Designing an antibody Fv against MepB

Our target is the MepB protein from Bacillota: MDDKNFIRYIGDYRVHDSSIETILQNEDIIQVYLISNENEKIIVTFIDVKSMKSNRPEGMILYSISEMKEQPPFRKFIFVNWDEDNDASLEIIAKDCIFNN

Our starting antibody, numbered sequentially along each chain, is: VH: EVQLQESGPSLVKPSQTLSLTCSVTGDSITSGPWSWIRKFPGNKLEYMGYIGYRGKASYHPSLKSRISITRDTSKNQYYLQLNSVTTEDTATYYCARTNGPYWGQGTSVTVSS VL: DIVLTQSPATLSVTPGDSVSLSCRASQSLSNFLHWYQQKSHESPRLLIKYASVSVSGIPSRFSGSGSGTDFTLSINSVETEDFGMYFCQQIYKKLGTFGGGTKLEIK

Here is the predicted structure of the unmutated complex.
Amino acid sequence: MDDKNFIRYIGDYRVHDSSIETILQNEDIIQVYLISNENEKIIVTFIDVKSMKSNRPEGMILYSISEMKEQPPFRKFIFVNWDEDNDASLEIIAKDCIFNN
Amino acid sequence: EVQLQESGPSLVKPSQTLSLTCSVTGDSITSGPWSWIRKFPGNKLEYMGYIGYRGKASYHPSLKSRISITRDTSKNQYYLQLNSVTTEDTATYYCARTNGPYWGQGTSVTVSS
Amino acid sequence: DIVLTQSPATLSVTPGDSVSLSCRASQSLSNFLHWYQQKSHESPRLLIKYASVSVSGIPSRFSGSGSGTDFTLSINSVETEDFGMYFCQQIYKKLGTFGGGTKLEIK
């Protein structure tokens, strides 16, 4: 991870070892559905989305969701892949991020 | 109900290869990353490395030249191989779910002539 | 490399005392730190995950606090079964490393 651009982790401990179940987009809102390693459903909602860059993100197992430096008013979110051996990825730039329990 | 059990020799001679097996029950070894950790005399823990969800291993830099972690998904086992051992490798070796609560009971290995 | 410094190395107490054990990191970990207990002839037992999150089956007298570089494990009213070694582990990096440990022993 790029420590010098790192701001914070998003969510709580359930994000670690979770997987991306599905990604739903409606206009400038993106909802990322996660399932924890204890089968809890978690929704991360991104609001006023500027961009989404992805490569086969569904099924990716997360180490974390990391917020990285970005020009205000936008915020950059990296879904950190647990596996270093595959190129699955998800990056979202948006104005806001809501973590639902 | 996930259980891990280490097995292998308790005595290894210097310069030989230490080979240990971790048998996992109650879950598939493809469902998580799995680690090897050792405890030296004097109660110091060293994280040796892990094997990831897709079978790629990563190792502590101090061991990188002589460690190998592999798995056999059909046996639900993963393995430690430590080459060119010295008496400094005398320790209790644990297998464990990476960052998780499940640990084996440990196996004591002495490196001695 | 992330270095975890645990202090004190040894803590001698009487059952019933309340104690705090320190773990300091060489860089910020956010809350990516676990606490373990290890008694003689046993495997490490996870006590606290993510700096402060309770683990099922662990007595409520164990609690964790801190974030960033400064972390504390607290034991409220030490019981005789609590004597042993205590380790912190950083999980900020995938190659998680351990602190040097604190030995909790009877005075």
């Amino acid at each position: 991870m790029d420590d010098k651009n790192f701001i914070r982790y998003i969510g709580d401990y359930r994000v670690h070892d979770s997987s991306i179940e599905t990604i739903l987009q409606n206009e400038d809102i993106i909802q990322v559905y996660l399932i924890s390693n204890e089968n809890e459903k978690i929704i991360v909602t991104f609001i006023d989305v500027k961009s989404m860059k992805s490569n086969r993100p569904e099924g990716m197992i997360l180490y974390s969701i990391s917020e990285m430096k970005e020009q205000p008013p936008f915020r950059k979110f990296i879904f950190v892949n647990w596996d270093e051996d595959n190129d699955a990825s998800l990056e979202i730039i948006a104005k806001d991020c809501i973590f639902n329990n | 109900e996930v259980q891990l059990q280490e097995s292998g020799p308790s005595l290894v001679k210097p310069s030989q290869t230490l080979s240990l097996t971790c048998s996992v029950t109650g879950d598939s070894i493809t469902s998580g990353p799995w680690s090897w950790i050792r405890k030296f005399p004097g109660n110091k823990l060293e994280y040796m490395g892990y094997i990831g969800y897709r079978g790629k291993a990563s190792y502590h830099p101090s061991l990188k030249s002589r460690i190998s972690i592999t798995r056999d998904t059909s046996k639900n086992q993963y393995y430690l191989q430590l080459n060119s051992v010295t008496t400094e490798d005398t320790a209790t070796y644990y297998c464990a779910r990476t960052n998780g609560p499940y640990w084996g009971q440990g196996t004591s290995v002495t490196v001695s002539s | 490399d992330i270095v975890l410094t645990q202090s004190p190395a040894t803590l001698s107490v009487t059952p019933g005392d309340s104690v705090s054990l320190s773990c300091r990191a060489s860089q910020s970990l956010s809350n990516f730190l676990h606490w373990y207990q290890q008694k003689s002839h046993e495997s490490p037992r996870l006590l606290i995950k993510y700096a402060s999150v309770s683990v099922s089956g662990i007595p409520s007298r164990f609690s964790g606090s801190g974030s960033g570089t400064d972390f504390t494990l607290s034991i409220n009213s030490v019981e005789t079964e609590d004597f042993g070694m205590y380790f912190c582990q950083q999980i900020y990096k995938k190659l998680g490393t351990f602190g040097g440990g604190t030995k909790l022993e009877i005075k």

Every structure and binding effect here is a computed prediction, and nothing has been measured.

We begin with VH Arg54Tyr/VL Ser30Ile/VL Lys94Leu; residues without a VH or VL label belong to the target. VH Arg54 forms a salt bridge with Asp83 and touches Asn86, and VL Ser30 touches Tyr9. VL Lys94 lies against Tyr63 and Trp82, hydrogen-bonds to the backbone of Asn81 and Trp82, and pairs with Glu84. The prediction is that binding drops sharply. No reliable pose emerges, though removing two positive charges beside an acidic loop is a plausible cause.

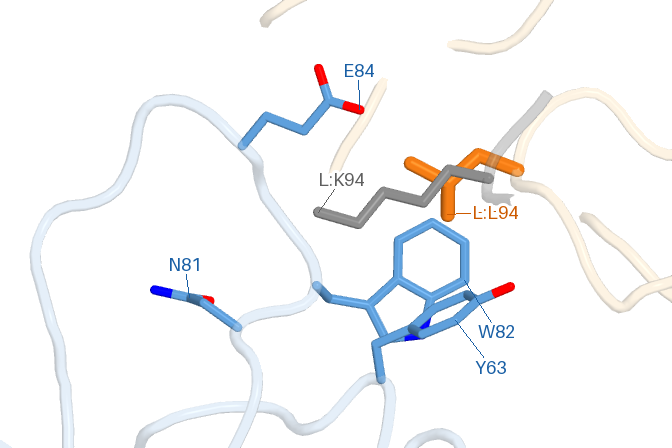
VL Lys94Leu near Tyr63, Asn81, Trp82 and Glu84, with the old side chain gray, the new one orange and target residues blue. In every panel, a dashed line is a polar contact in that particular model; the text counts only contacts that most of the models share.

The starting design remains the current lead, and we try VL Phe32Trp, enlarging a ring that rests on Tyr9. The modelled consequence for complex formation is a loss. Tryptophan also reaches His16, Tyr63 and Ser64, but the VH Arg54 salt bridge and the contact of VL Lys49 with Tyr13 disappear, perhaps outweighing the gains.

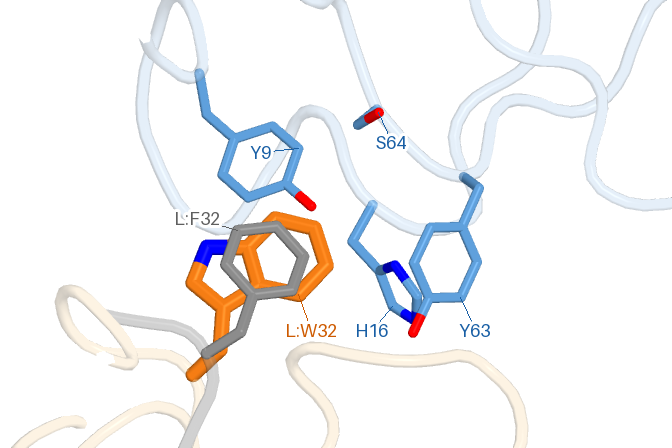
VL Phe32Trp with target Tyr9, His16, Tyr63 and Ser64.

Next comes VH Arg54Lys/VH Arg97His/VL Tyr50Phe. The arginines pair with Asp83 and Asp17 respectively, and the tyrosine meets Tyr13 and His16. The variant is computed to be roughly affinity-neutral, so we leave it behind. Both salt bridges go, while phenylalanine keeps the ring contacts, which suggests those bridges are dispensable.

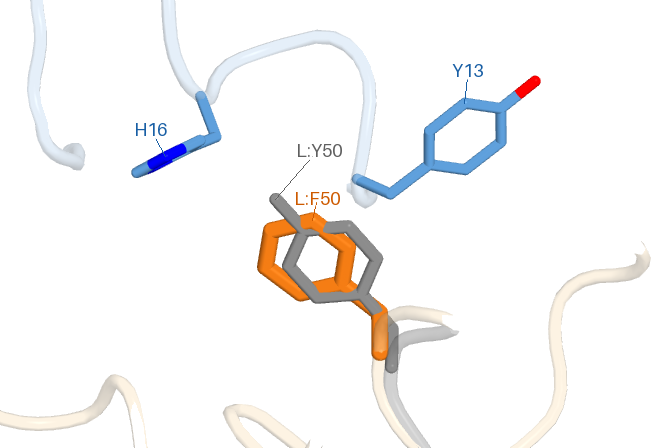
VL Tyr50Phe with target Tyr13 and His16.

Now take VL Lys94Ile alone, replacing the CDR-L3 lysine that holds Tyr63, Asn81, Trp82 and Glu84. When you put this in, predicted affinity falls steeply, and the complex cannot be modelled with confidence. Isoleucine offers hydrocarbon for packing, but the site probably needs lysine's charged tip for the backbone carbonyls and Glu84.

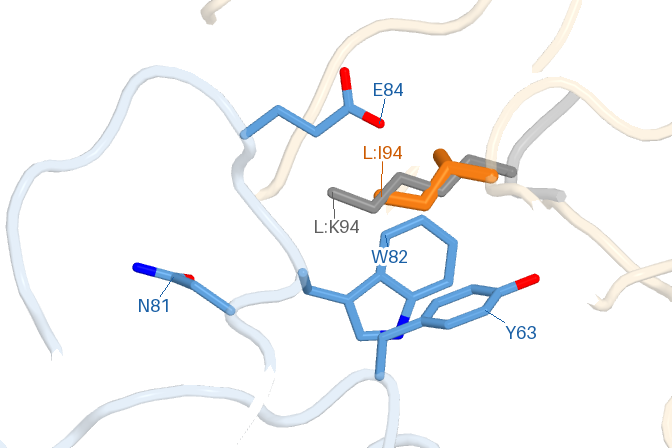
VL Lys94Ile with target Tyr63, Asn81, Trp82 and Glu84.

In VH Tyr53Lys/VH Arg97Val/VL Phe32Lys, we replace both partners of Asp17 and the ring on Tyr9. VH Tyr53 also covers Ile61 and Trp82. The predicted call is much weaker binding. There is no dependable pose to inspect, but flexible lysines may be poor substitutes for two flat aromatic surfaces.

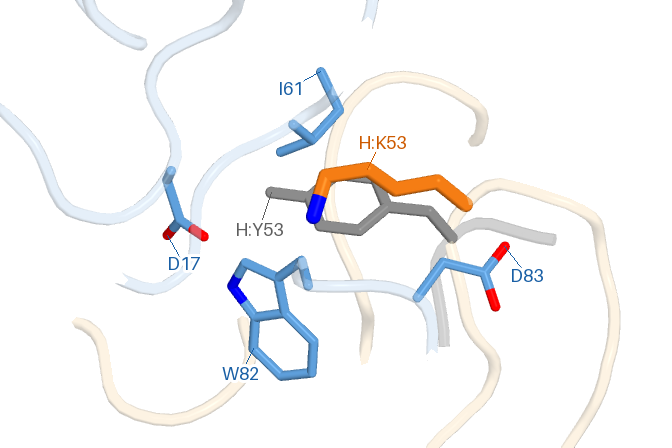
VH Tyr53Lys with target Asp17, Ile61, Trp82 and Asp83.

VH Pro33Asn/VL Phe32Ile/VL Tyr50Phe changes the proline on Trp82, the phenylalanine on Tyr9, and the tyrosine on Tyr13 and His16. For complex formation, the computed result is a loss. All three replacements keep those partners, so the cost may be indirect: VH Arg54 leaves Asp83, and VH Tyr53 moves its hydrogen bond from Asp17 to the Ile61 backbone.

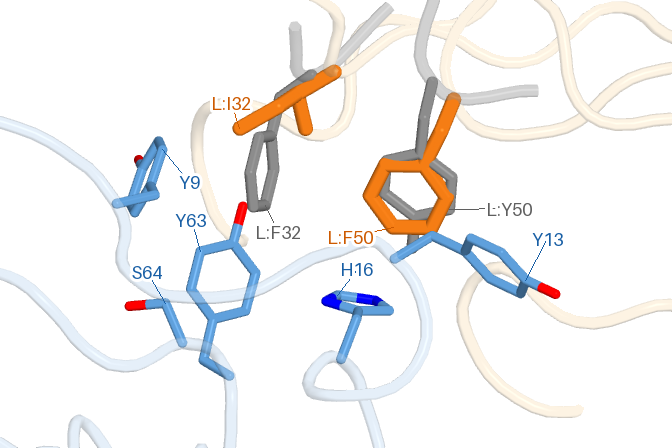
VL Tyr50Phe/VL Phe32Ile with target Tyr9, Tyr13, His16, Tyr63 and Ser64.

Consider VH Thr98Asn/VL Tyr50Thr/VL Ile91Leu. VH Thr98 touches Trp82, VL Tyr50 meets Tyr13 and His16, and VL Ile91 makes a backbone hydrogen bond to Tyr63. The prediction classes this as strongly affinity-reducing. No trustworthy pose results, though threonine may be too short to replace the ring.

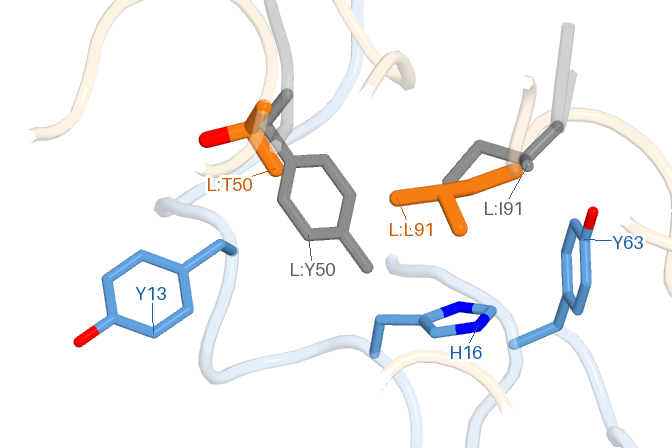
VL Tyr50Thr/VL Ile91Leu with target Tyr13, His16 and Tyr63.

VH Arg97Gln/VL Tyr50Arg/VL Ile91Leu revisits those VL contacts with Tyr13, His16 and Tyr63, and changes the arginine paired with Asp17. With these mutations in place, expected affinity falls a long way. The pose is again uncertain, and since both variants lose the ring and carry VL Ile91Leu, either change could contribute.

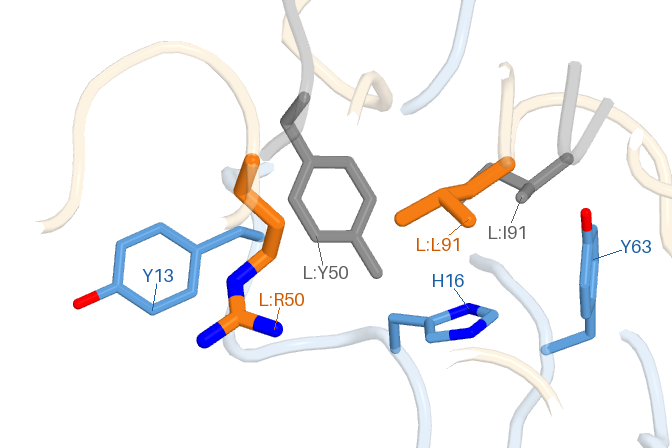
VL Tyr50Arg/VL Ile91Leu with target Tyr13, His16 and Tyr63.

We turn to VL Phe32His/VL Val53Ala/VL Tyr92Pro. Both original rings touch Tyr9, the tyrosine hydrogen-bonds to Asp3, and the valine touches Tyr13. The predicted call is little change in binding, and the current lead stays. Histidine keeps Tyr9, alanine loses Tyr13, and proline only grazes Tyr9 and Tyr63. A new hydrogen bond from VH Tyr50 to Glu84 may compensate.

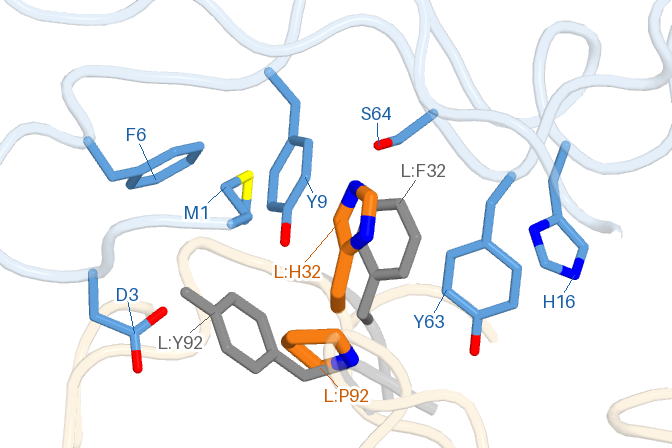
VL Tyr92Pro/VL Phe32His with target residues including Asp3, Phe6, Tyr9 and Tyr63.

VH Lys56Arg swaps one positive side chain for another where CDR-H2 rests on Asp85. The modelled effect on complex formation is a loss. Yet arginine adds a salt bridge and a backbone hydrogen bond to Asp85, so the contacts do not explain the result.

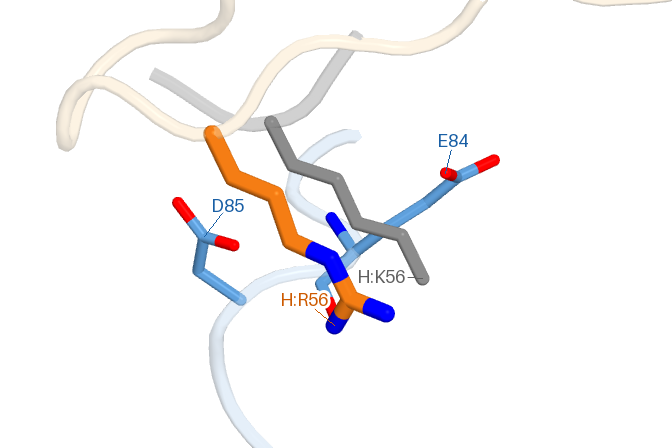
VH Lys56Arg with target Glu84 and Asp85.

VH Tyr50Lys/VH Thr98Val/VL Lys93Phe alters two neighbours of Trp82, plus a lysine that pairs with Asp3 and makes a backbone hydrogen bond to Tyr63. Its computed classification is strongly affinity-reducing. Without a credible pose, we can only suspect disturbed packing around Trp82 or the missing charge beside Asp3.

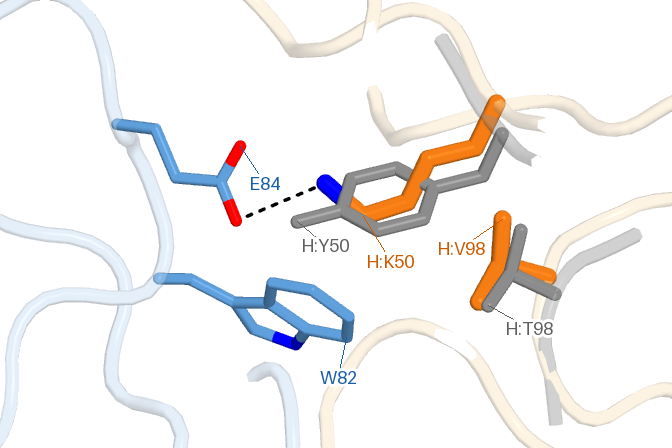
VH Tyr50Lys/VH Thr98Val with target Trp82 and Glu84.

VL Tyr92Phe removes the hydroxyl that bonds to Asp3 from a CDR-L3 ring lying on Tyr9. When you make this mutation, predicted affinity rises, and the variant becomes the current lead. Phenylalanine touches Met1, Phe6 and Tyr9 and gains a backbone hydrogen bond to Tyr9. Freed from its polar tether, the ring probably settles better among these hydrophobic neighbours.

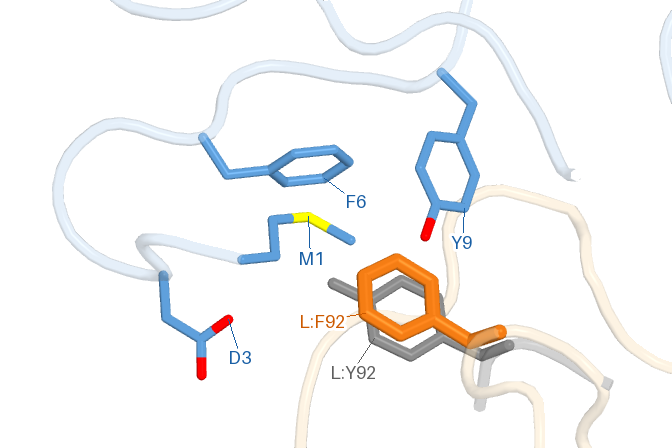
VL Tyr92Phe with target Met1, Asp3, Phe6 and Tyr9.

On that background we try VL Tyr50Arg, at the CDR-L2 ring facing Tyr13 and His16. Binding is predicted to weaken greatly. Arginine touches only Tyr13, and VH Asn99 loses a hydrogen bond that it makes to His16 in the current lead. This patch seems to prefer an aromatic face to a flexible, charged chain.

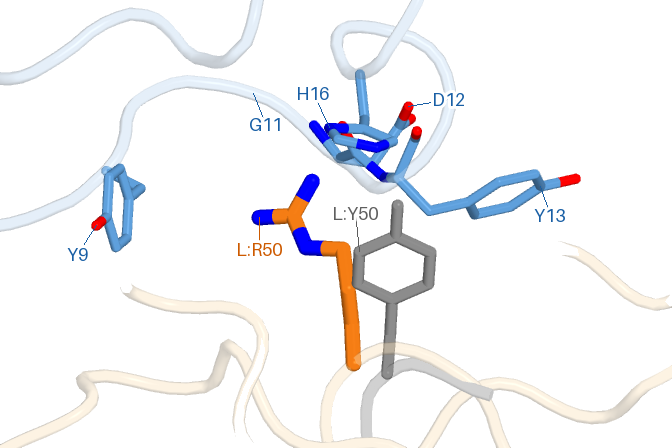
VL Tyr50Arg with target Tyr9, Gly11, Asp12, Tyr13 and His16.

Now consider VH Ser58Arg/VL Ser30Glu/VL Phe32Trp. In the current lead, VH Ser58 just brushes Glu84, VL Ser30 skims Phe6, Arg8 and Tyr9, and VL Phe32 touches Tyr9 and Ser64. The computed consequence for complex formation is a gain, and we carry all three forward.

Arginine forms a salt bridge with Glu84, glutamate lies along Arg8 and Tyr9 and bonds to the Tyr9 backbone, and tryptophan spans Tyr9, His16, Tyr63 and Ser64. Together, the larger side chains apparently outweigh lost bonds to Asp17 and His16. Recall that tryptophan alone was unfavorable in the starting design, so it either depends on its surroundings or is carried by the other mutations.

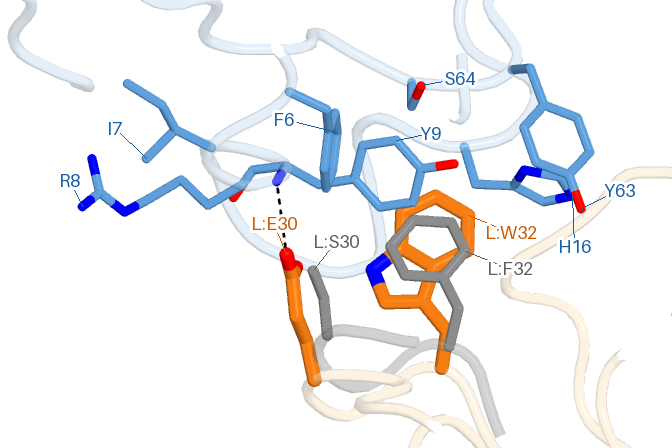
VL Phe32Trp/VL Ser30Glu with target residues including Arg8, Tyr9, His16, Tyr63 and Ser64.

VL Leu29Val/VL Glu30Ser/VL Trp32Phe reverts the two CDR-L1 residues around Tyr9 and shortens a leucine with no stable target contact. This variant is predicted to be strongly affinity-reducing. Neither valine nor serine holds the target, and phenylalanine keeps only Tyr9. That suggests the glutamate and tryptophan together are useful, although valine could also affect the loop's shape.

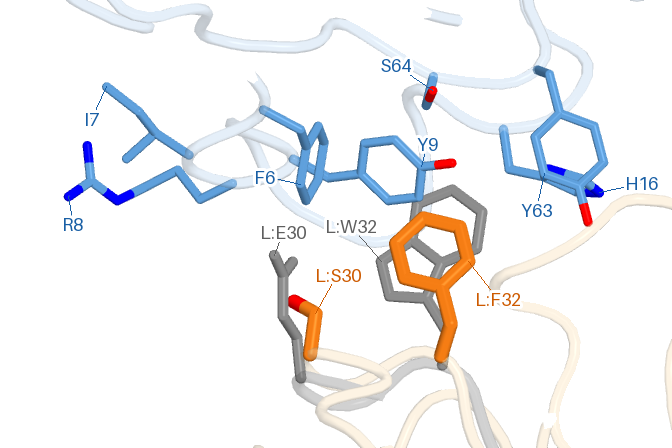
VL Trp32Phe/VL Glu30Ser with target residues including Arg8, Tyr9, His16, Tyr63 and Ser64.

VH Arg58Tyr/VL Glu30Ser/VL Val53Thr changes the arginine on Glu84, the glutamate on Arg8 and Tyr9, and the valine on Tyr13. Put these in, and modelled affinity falls sharply. Tyrosine trades the salt bridge for a bond to the Glu84 backbone, serine disengages, and threonine hardly reaches Tyr13. The bonds to Asp17 and His16 return, but apparently cannot make up the difference.

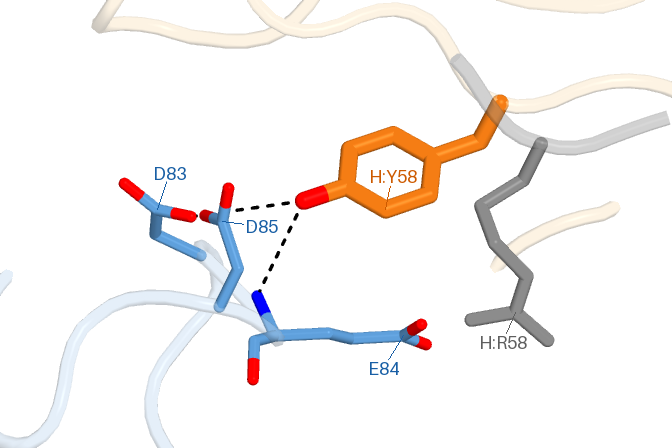
VH Arg58Tyr with target Asp83, Glu84 and Asp85.

In VH Lys56Ser/VH Gly100Ser/VL Leu95Ile, only the lysine starts with a steady partner, Asp85, which it touches and holds by a backbone hydrogen bond. The predicted call is enhanced binding, and we keep all three. VH Ser56 hydrogen-bonds to Asp83 and Asp85, while the other two still make no lasting contact. VH Arg58 adds a salt bridge to Asp85, and VH Tyr53 and VH Asn99 regain their bonds to Asp17 and His16. A small hydroxyl side chain may let the acidic loop fit more closely, though no variant isolates its effect.

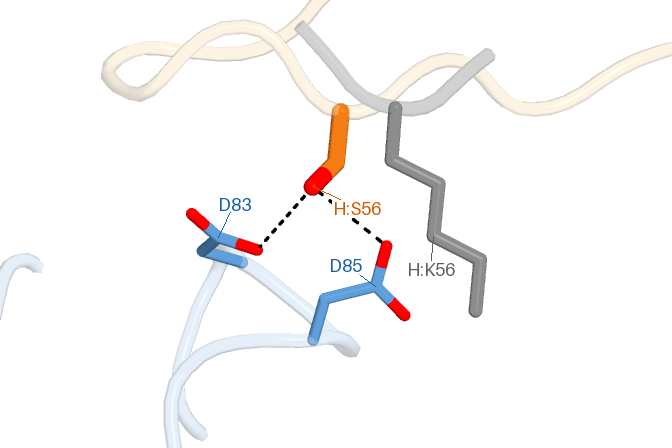
VH Lys56Ser with target Asp83 and Asp85.

That variant is our best overall, with a confidently modelled interface and far better predicted binding than the start. It carries VH Lys56Ser/Ser58Arg/Gly100Ser and VL Ser30Glu/Phe32Trp/Tyr92Phe/Leu95Ile.

Its sequence is: VH: EVQLQESGPSLVKPSQTLSLTCSVTGDSITSGPWSWIRKFPGNKLEYMGYIGYRGSARYHPSLKSRISITRDTSKNQYYLQLNSVTTEDTATYYCARTNSPYWGQGTSVTVSS VL: DIVLTQSPATLSVTPGDSVSLSCRASQSLENWLHWYQQKSHESPRLLIKYASVSVSGIPSRFSGSGSGTDFTLSINSVETEDFGMYFCQQIFKKIGTFGGGTKLEIK

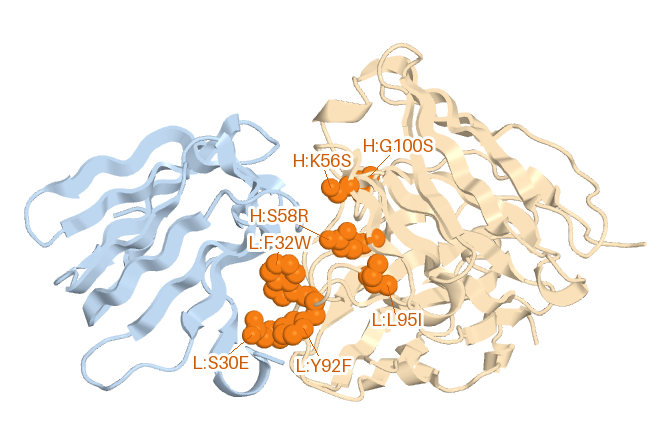
The whole final complex, with MepB pale blue, the antibody pale orange and side chains that differ from the start as orange spheres.

So what does MepB want from a binder? At its loop from Trp82 to Asn86, the predictions most clearly favor VL Lys94, which combines packing, hydrogen bonds and a salt bridge. They also favor a combination with arginine at VH 58 and a small hydrogen-bond donor at VH 56, while VH Pro33, VH Tyr50, VH Tyr53 and VH Thr98 surround Trp82.

Around Phe6, Tyr9, Tyr13 and Tyr63, the predictions favor aromatic packing: phenylalanine at VL 92, a ring at VL 50, and tryptophan at VL 32 when accompanied by VL Glu30 and VH Arg58. VL Ile91 and VL Lys93 add backbone hydrogen bonds to Tyr63, and that lysine pairs with Asp3.

The predictions argue against an aliphatic residue at VL 94, arginine at VL 50 or VH 56, and combinations that turn the rings around Trp82 into lysines. They also caution against judging a mutation by its salt bridges alone, since one variant gains a bridge and fares worse, while another loses two and holds its ground.